# Substitutions in a minibinder against a DUF1203 domain-containing protein

Target, a DUF1203 domain-containing protein from Pseudomonadota: MTALKVIAMPTSEARAYQRGEVDANGRVPEKEASTGPGNPCRHCLQTIEAGAEKLVLAYRPFHDLQPYAELGPIFLHGRECDRHDETAGFPSMFSRWGTVMVRGYGTDNRIQYQCARHVPVDELESQCIEMLNDPNVAYLHVRTSQYNCYQCRVERA

Starting minibinder, 89 residues: GEELRRRVARFIEEHPEEFYERLAELMEKKYKGSSVMKEVNTLLQDVKEAVGKISPEKLAKEIEEFGEHLERLGESYEAFEKILEKVIS

Predicted structure:
């Protein structure tokens, strides 16, 4: 039982891309074979296994278009996969990454700069709990440190 | 909750085409013109493609998660639950 919800891409969005609907740049997702490590799926939050089809697409993990609504590339399984269980904690694949970037946001979907930092993976849960104790922080985004790729949303449980 | 999810799954199993038709009608009526209509349309297309093809339990769980998604976007979870109750009544 975790104090956090680790929230992956909604299933209806993932299936839309898997059916070939256009991404945030108006492009059909590109299809490639995964090379395994370094290819995380944003729906199931697991590595896309080597040889499996991956989708490469532009994703904006924000509802409203405003200056802080960052758009960037992500990967998704080409085949259907089960959404990450938001009560299961952070996905095990994060343990290989060393550090991640965490960004806090308010209810206005703008960055809360007091909660924007690189976090060692073995401190990720405790630091996310601390950041979410700030009443101005409505949610967090986890991104890779090196490439700044969006991974998941984190909320208080 | 789990009780509603089970009832939704049972209705999907027994009445897959009727489930989609009722869901589409009531969701469109409730959310027409709202800021979340794009998300609603994405769900409705997913359900249209999935009903009769994907296990009713899996689809009902995904519909429940959509209610949580709407709540994260500022909509009422209770209003969404009432729609589901009407669909399966």
């Amino acid at each position: 039982m975790t104090a956090l919800k680790v929230i992956a891409m909604p299933t209806s969005e993932a299936r839309a891309y898997q059916r070939g609907e256009v991404d945030a740049n108006g492009r059909v997702p590109e299809k490639e074979a995964s090379t395994g490590p370094g290819n995380p799926c944003r729906h199931c939050l697991q590595t896309i296994e080597a040889g499996a089809e991956k989708l490469v697409l532009a994703y904006r993990p924000f509802h409203d278009l405003q200056p802080y609504a960052e758009l960037g590339p992500i990967f998704l399984h080409g085949r259907e996969c089960d959404r990450h269980d938001e009560t299961a904690g952070f996905p095990s694949m994060f343990s290989r990454w060393g550090t991640v970037m965490v960004r806090g946001y308010g209810t206005d979907n703008r960055i809360q700069y007091q909660c924007a930092r690189h976090v060692p993976v073995d401190e990720l849960e405790s630091q996310c709990i601390e950041m979410l104790n700030d009443p101005n922080v409505a949610y967090l985004h986890v991104r890779t440190s090196q490439y700044n790729c969006y991974q998941c949303r984190v909320e208080r449980a | 909750g789990e009780e509603l999810r089970r009832r939704v799954a049972r209705f999907i199993e027994e009445h897959p085409e009727e489930f989609y038709e009722r869901l589409a009608e009531l969701m469109e009526k409730k959310y027409k013109g709202s800021s979340v209509m794009k998300e609603v349309n994405t769900l409705l297309q997913d359900v249209k493609e999935a009903v009769g093809k994907i296990s009713p339990e899996k689809l009902a769980k995904e519909i429940e998660e959509f209610g949580e998604h709407l709540e994260r976007l500022g909509e009422s979870y209770e209003a969404f639950e009432k729609i589901l109750e009407k669909v399966i009544s």

The target site comprised a helical stretch (T11, S12, E13, R15, A16, R19), strand residues (K5, I7, R153, E155) and loop residues (P10, H63, D82, R83, E86). Binder helix 3 lay against the helical stretch and reached H63, while helix 4 extended across the charged loop and strand residues. All structures and all gains or losses in binding were computational predictions, and none was checked by experiment. Each variant was compared with its parent, the best design at that point.

## 1. D46Y

D46Y ranked higher than the starting design and became the parent. In binder helix 3, D46 had rested against target S12 and R15 and formed salt bridges with R15 and R19. The tyrosine gave up those bridges but kept the packing and extended it to target T11. Elsewhere, binder E49 gained a bridge to target R19, and binder E62 lost its bridge to R15. Broader coverage of the target helix by the aromatic ring probably outweighed the lost charge pairing.

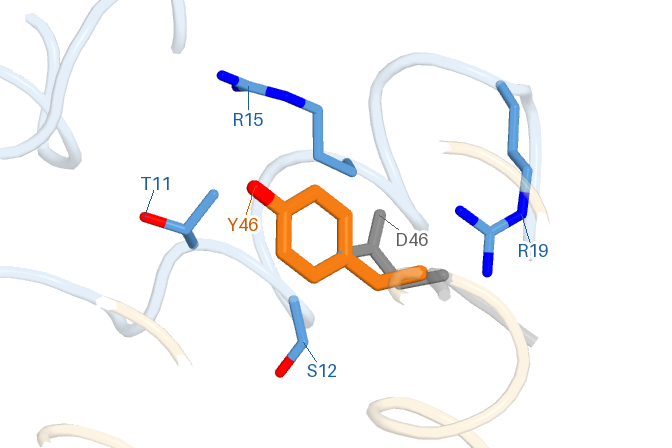
D46Y beside target T11, S12, R15 and R19, with the old side chain gray, the new one orange and target residues blue. Only one of the repeated predictions is pictured each time, with dashes for its possible hydrogen bonds; only those that persist from model to model count as bonds in the text.

## 2. T42Q+E62N

T42Q+E62N was far inferior by the score and was dropped. Binder T42 had contacted target S12, and binder E62 had lain against T11. The variant could not be placed reliably, so its contacts were unknown. A longer side chain at 42 or a shorter, neutral one at 62 may have spoiled the fit to the target helix.

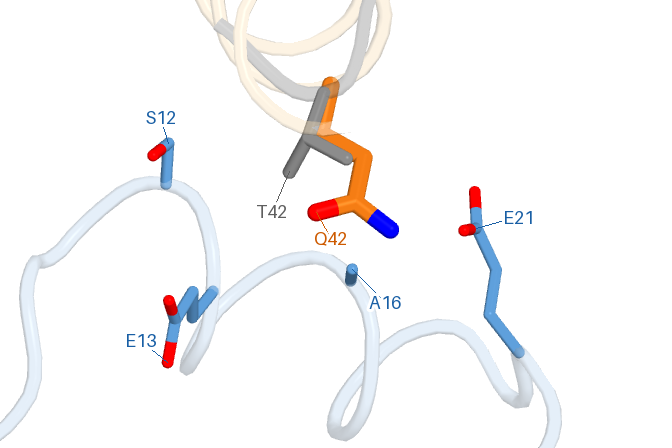
T42Q overlaid on the parent's pose, near target S12, E13, A16 and E21.

## 3. R72M

R72M ranked far lower, leaving the parent in place. From binder helix 4, R72 had packed against target I7, R153 and E155 and formed salt bridges with E86 and E155, despite the nearby positive charges of K5, R83 and R153. With methionine, no dependable binding arrangement emerged. Methionine is long and flexible but uncharged, which suggested that pairing with the target's glutamates was central to arginine's role.

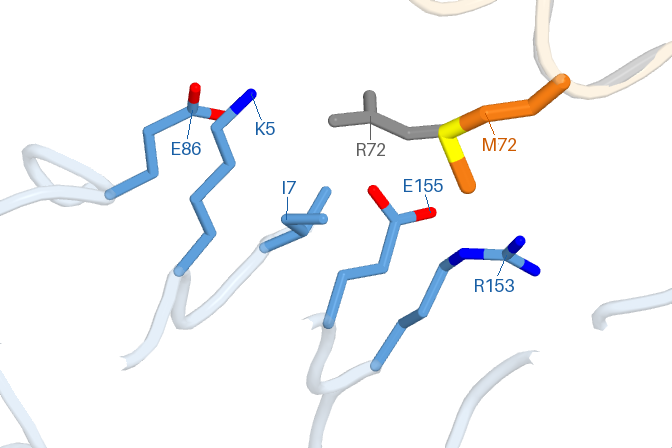
R72M overlaid on the parent's pose, among target K5, I7, E86, R153 and E155.

## 4. K58M+L73E

The score put K58M+L73E far below the parent. Binder K58 had formed a salt bridge with target D82, and binder L73 had leaned on target H63. The variant's position on the target was uncertain. Removing the lysine's charge and placing a carboxylate at a hydrophobic contact were both plausible causes.

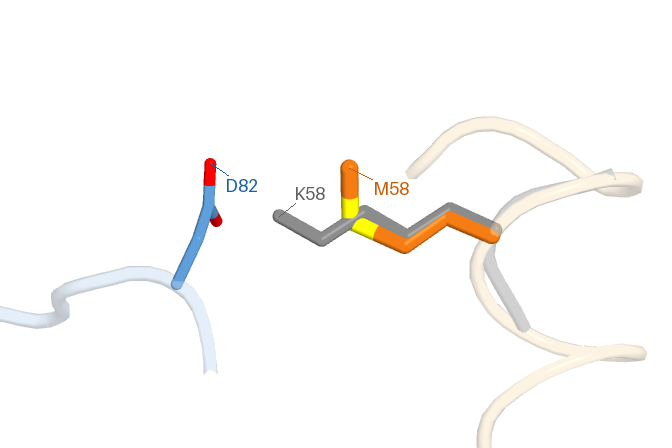
K58M superimposed on the parent's pose, beside target D82.

## 5. E39Y+R72W

E39Y+R72W proved greatly inferior by the score. It replaced binder E39, which had hydrogen-bonded to target H63, along with the arginine that bridged target E86 and E155. No trustworthy complex was predicted. Tryptophan cannot form those salt bridges, in keeping with the R72M result, although the bulky tyrosine may have added a cost.

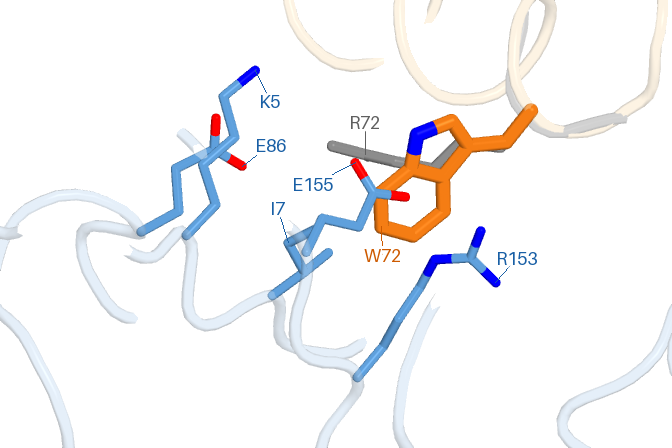
R72W superimposed on the parent's pose, with target K5, I7, E86, R153 and E155.

## 6. E49D+R72I

With E49D+R72I, the design ranked far lower and had no well-defined placement. Binder E49 had packed against and bridged to target R19; aspartate kept its charge with less reach. Isoleucine at 72 could not pair with the target's glutamates. Losing R72 could have been enough to explain the result, so the effect of E49D remained unknown.

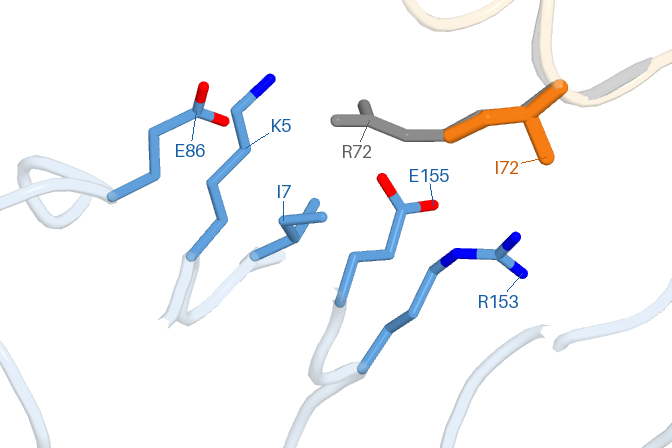
R72I laid over the parent's pose, with target K5, I7, E86, R153 and E155.

## 7. K58L+E68F

K58L+E68F fell far below the parent in rank, and its binding geometry was unresolved. Binder E68 had sat near the like-charged target E86, so phenylalanine removed a possible repulsion, while leucine removed the charge that paired with target D82. Any relief was apparently outweighed by the lost bridge, the large ring in polar surroundings, or both.

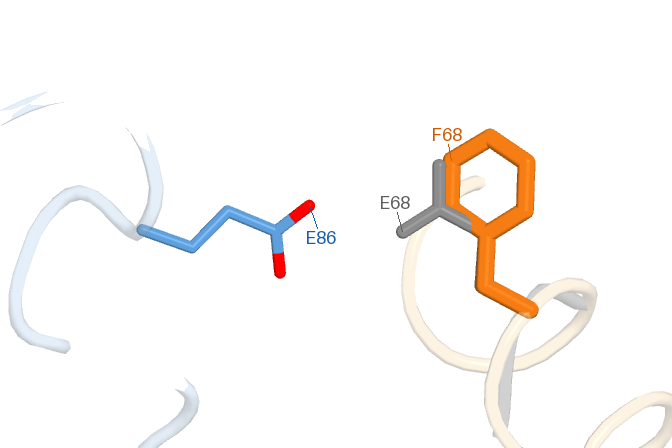
E68F laid over the parent's pose, next to target E86.

## 8. E28L+L73N

E28L+L73N was inferior by the score and was not kept. Position 28, in binder helix 2, had no lasting target contact with either side chain. Binder N73 still lay against target H63, but binder R72 lost its bridge to target E86, and binder E65 came close to that same acidic residue. Binder E49 also stopped packing against target R19. The polar asparagine may have seated helix 4 less well, though an indirect effect of E28L could not be excluded.

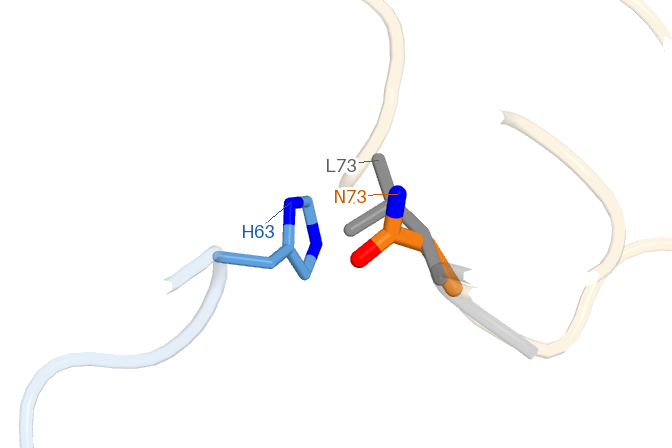
L73N against target H63.

## 9. E49N+L73I

E49N+L73I was superior by the score, and both substitutions joined D46Y in the new parent. Binder N49 only grazed target R19, giving up the glutamate's packing and salt bridge. Binder I73 maintained the contact with target H63. A branched isoleucine may have fitted the histidine ring better, but the contacts did not explain the gain or assign it to either substitution. The bridge to R19 appeared dispensable.

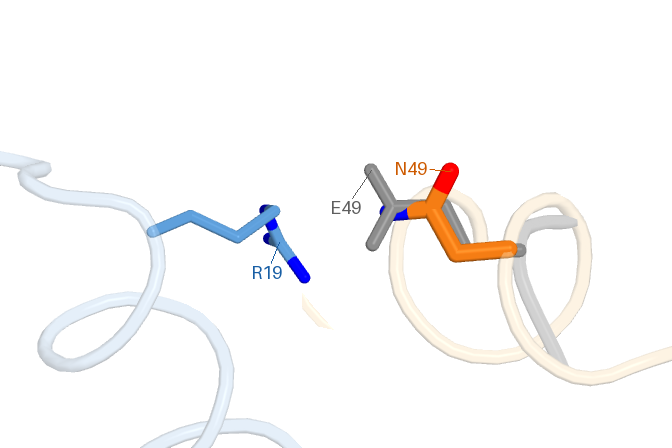
E49N beside target R19.

## 10. Y46W

Y46W ranked far lower than its parent. Binder Y46 had covered target T11, S12 and R15, whereas the tryptophan variant found no reliable position. Since tyrosine had outranked aspartate here, the site seemed to favor a particular aromatic shape. The larger indole may not have fitted, or the tyrosine hydroxyl may have mattered.

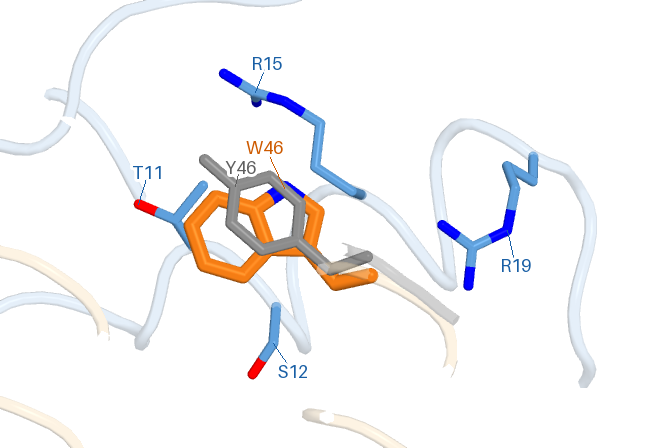
Y46W with target T11, S12, R15 and R19.

## 11. S35T+L43F

S35T+L43F ranked higher and was carried forward. In the parent, binder loop residue S35 only brushed target H63; T35 restored a backbone hydrogen bond to H63 seen in the starting design. Binder position 43 made marginal contact with target S12 as either leucine or phenylalanine. Binder K58 was also no longer close to the like-charged target R15. Threonine may have steadied the loop, or phenylalanine may have adjusted helix 3, but neither was tested alone.

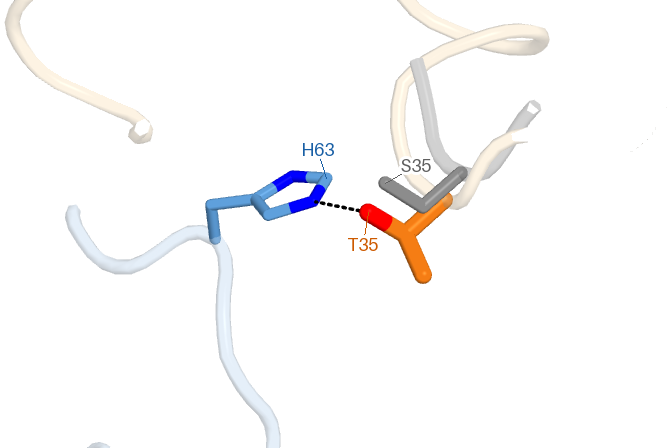
S35T next to target H63.

## 12. R6E+E71K

R6E+E71K ranked about level with the parent, which was retained. Neither binder position held a persistent target contact before or after its charge was reversed. Binder K53 gained a salt bridge with target E80, and binder E68 was no longer near target E86. These seemingly favorable shifts brought no clear predicted benefit.

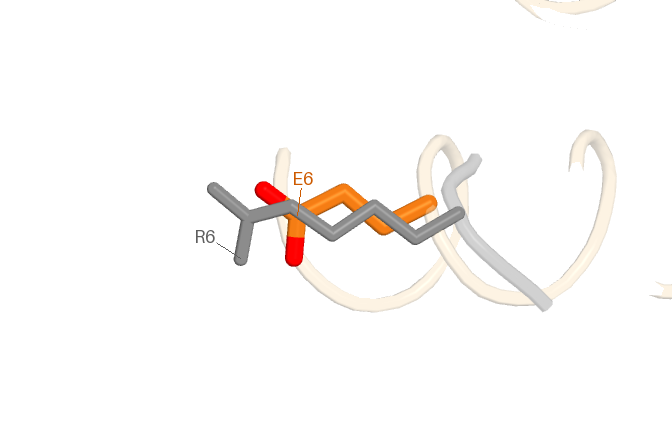
R6E, with no target residue near enough to be drawn.

## 13. F43M+K58I

By the score, F43M+K58I was far inferior. Binder M43 skimmed target S12 much as phenylalanine had. Binder I58, however, lost the salt bridge to target D82 and made no stable contact in its place. That loss was the likelier cause and agreed with the earlier K58 variants, although methionine might also have altered packing within the binder.

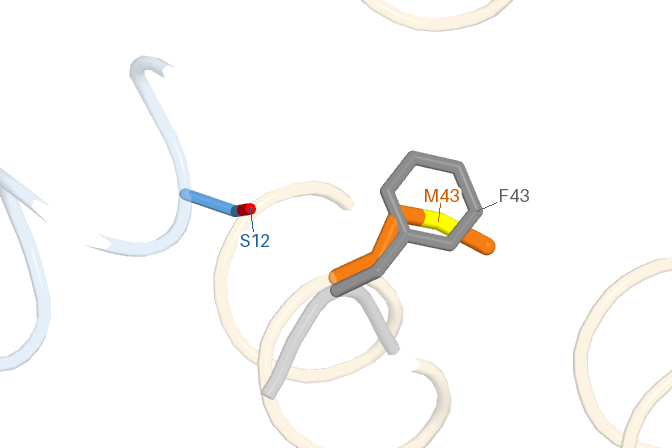
F43M near target S12.

## 14. R6E+K30E

R6E+K30E left the ranking essentially unchanged and was not adopted. These positions, in binder helices 1 and 2, had no sustained contact with the target in either design. Extra negative charge away from the interface seemed to matter little.

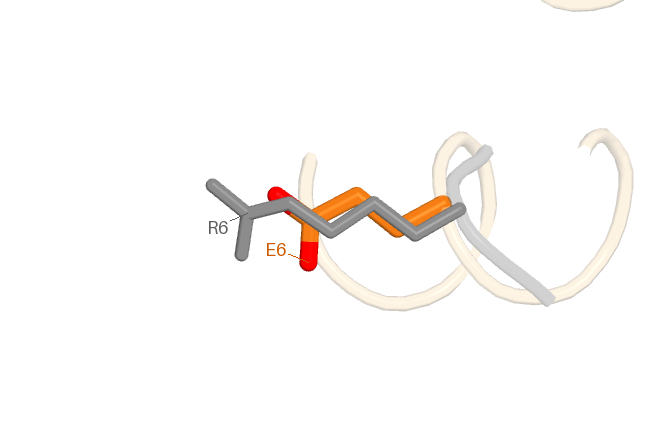
R6E, too far from the target for any of its residues to be shown.

## 15. K58F+E68A

K58F+E68A ranked far lower and yielded no credible docked arrangement. As in variant 7, the binder lost both its partner for target D82 and its like charge near target E86. This time the side chain at 68 was small, so bulk there could not explain both results. Loss of K58 was a plausible common cause, though E68 may have had a role that its contacts did not reveal.

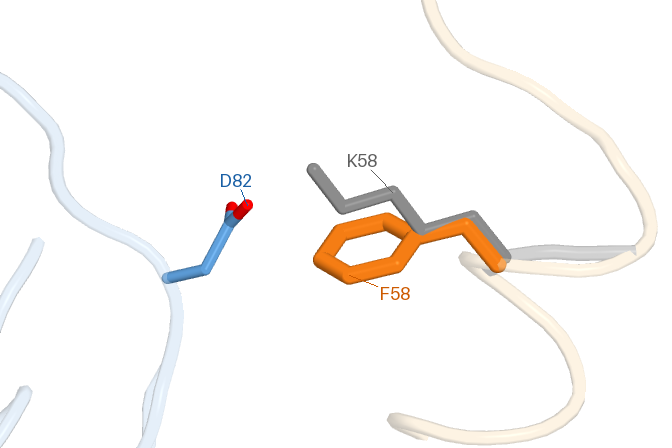
K58F overlaid on the parent's pose, beside target D82.

## 16. E39R+E68D

The parent was far superior to E39R+E68D by the score. Binder R39 kept a hydrogen bond to target H63, packed against it, and added a hydrogen bond to the backbone of target F62. Binder D68 remained near target E86, as the glutamate had been. The contacts did not account for the drop, and the added interactions were no guarantee of stronger predicted binding.

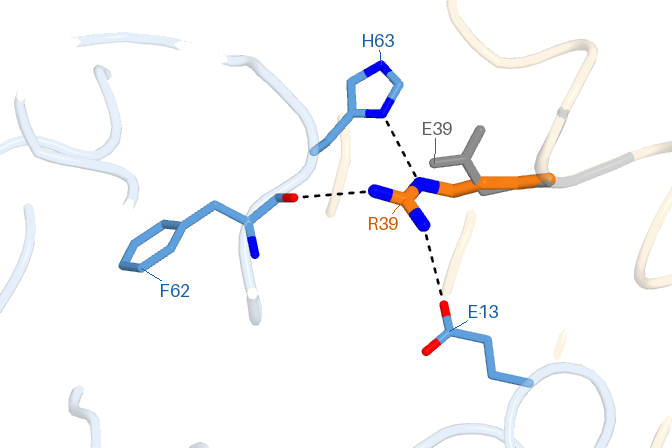
E39R with target E13, F62 and H63.

## 17. R6E+R10E

R6E+R10E was roughly equal to the parent by the score, and the parent stayed. Neither position in binder helix 1 engaged the target consistently, as arginine or as glutamate. As with the other R6E variants, charge reversal outside the interface appeared to be tolerated.

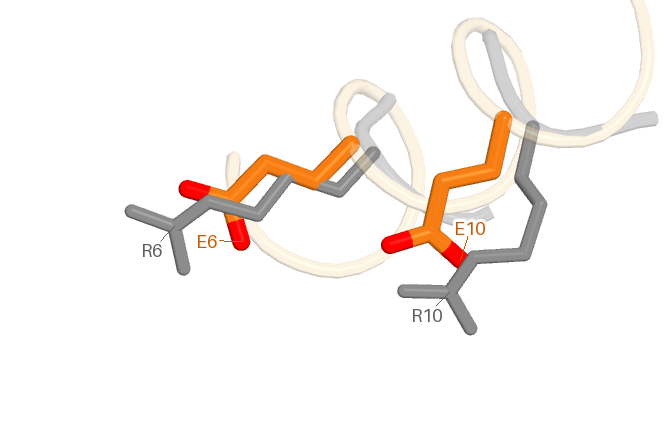
R6E+R10E, with no target residue within drawing distance.

## Final design

The best design was variant 11, carrying S35T+L43F+D46Y+E49N+L73I. It ranked far higher than the start, and its interface was predicted with confidence.

Final sequence: GEELRRRVARFIEEHPEEFYERLAELMEKKYKGSTVMKEVNTFLQYVKNAVGKISPEKLAKEIEEFGEHLERIGESYEAFEKILEKVIS

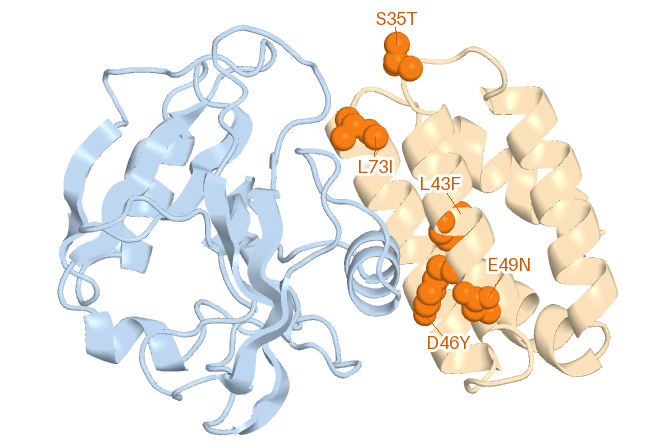
The whole final complex, with the target pale blue, the binder pale orange and side chains that differ from the start as orange spheres.

## What the predictions favored

The clearest preferences came from single substitutions. At binder position 46, the predictions favored tyrosine across target T11, S12 and R15, over both aspartate and tryptophan. At 72 they favored arginine, which could pack against target I7 while bridging E86 and E155. Lysine at 58, opposite target D82, also appeared important: every variant with a hydrophobic residue there ranked far lower, though each carried a second substitution.

Around target H63, paired substitutions pointed to threonine at binder position 35, glutamate at 39 and an aliphatic residue such as isoleucine at 73. The final interface also retained binder T42 against target S12, E62 hydrogen-bonded to target T11, E65 bridged to target R83 and H69 against target P10, although none of these was tested individually.

The predictions argued against hydrophobic replacements at 58 and 72, a larger ring at 46 and, more tentatively, polar residues at 73. No variant that changed E68 ranked higher, despite its like-charged neighbor. A salt bridge to target R19 was not required, and charge reversals away from the interface offered no clear gain.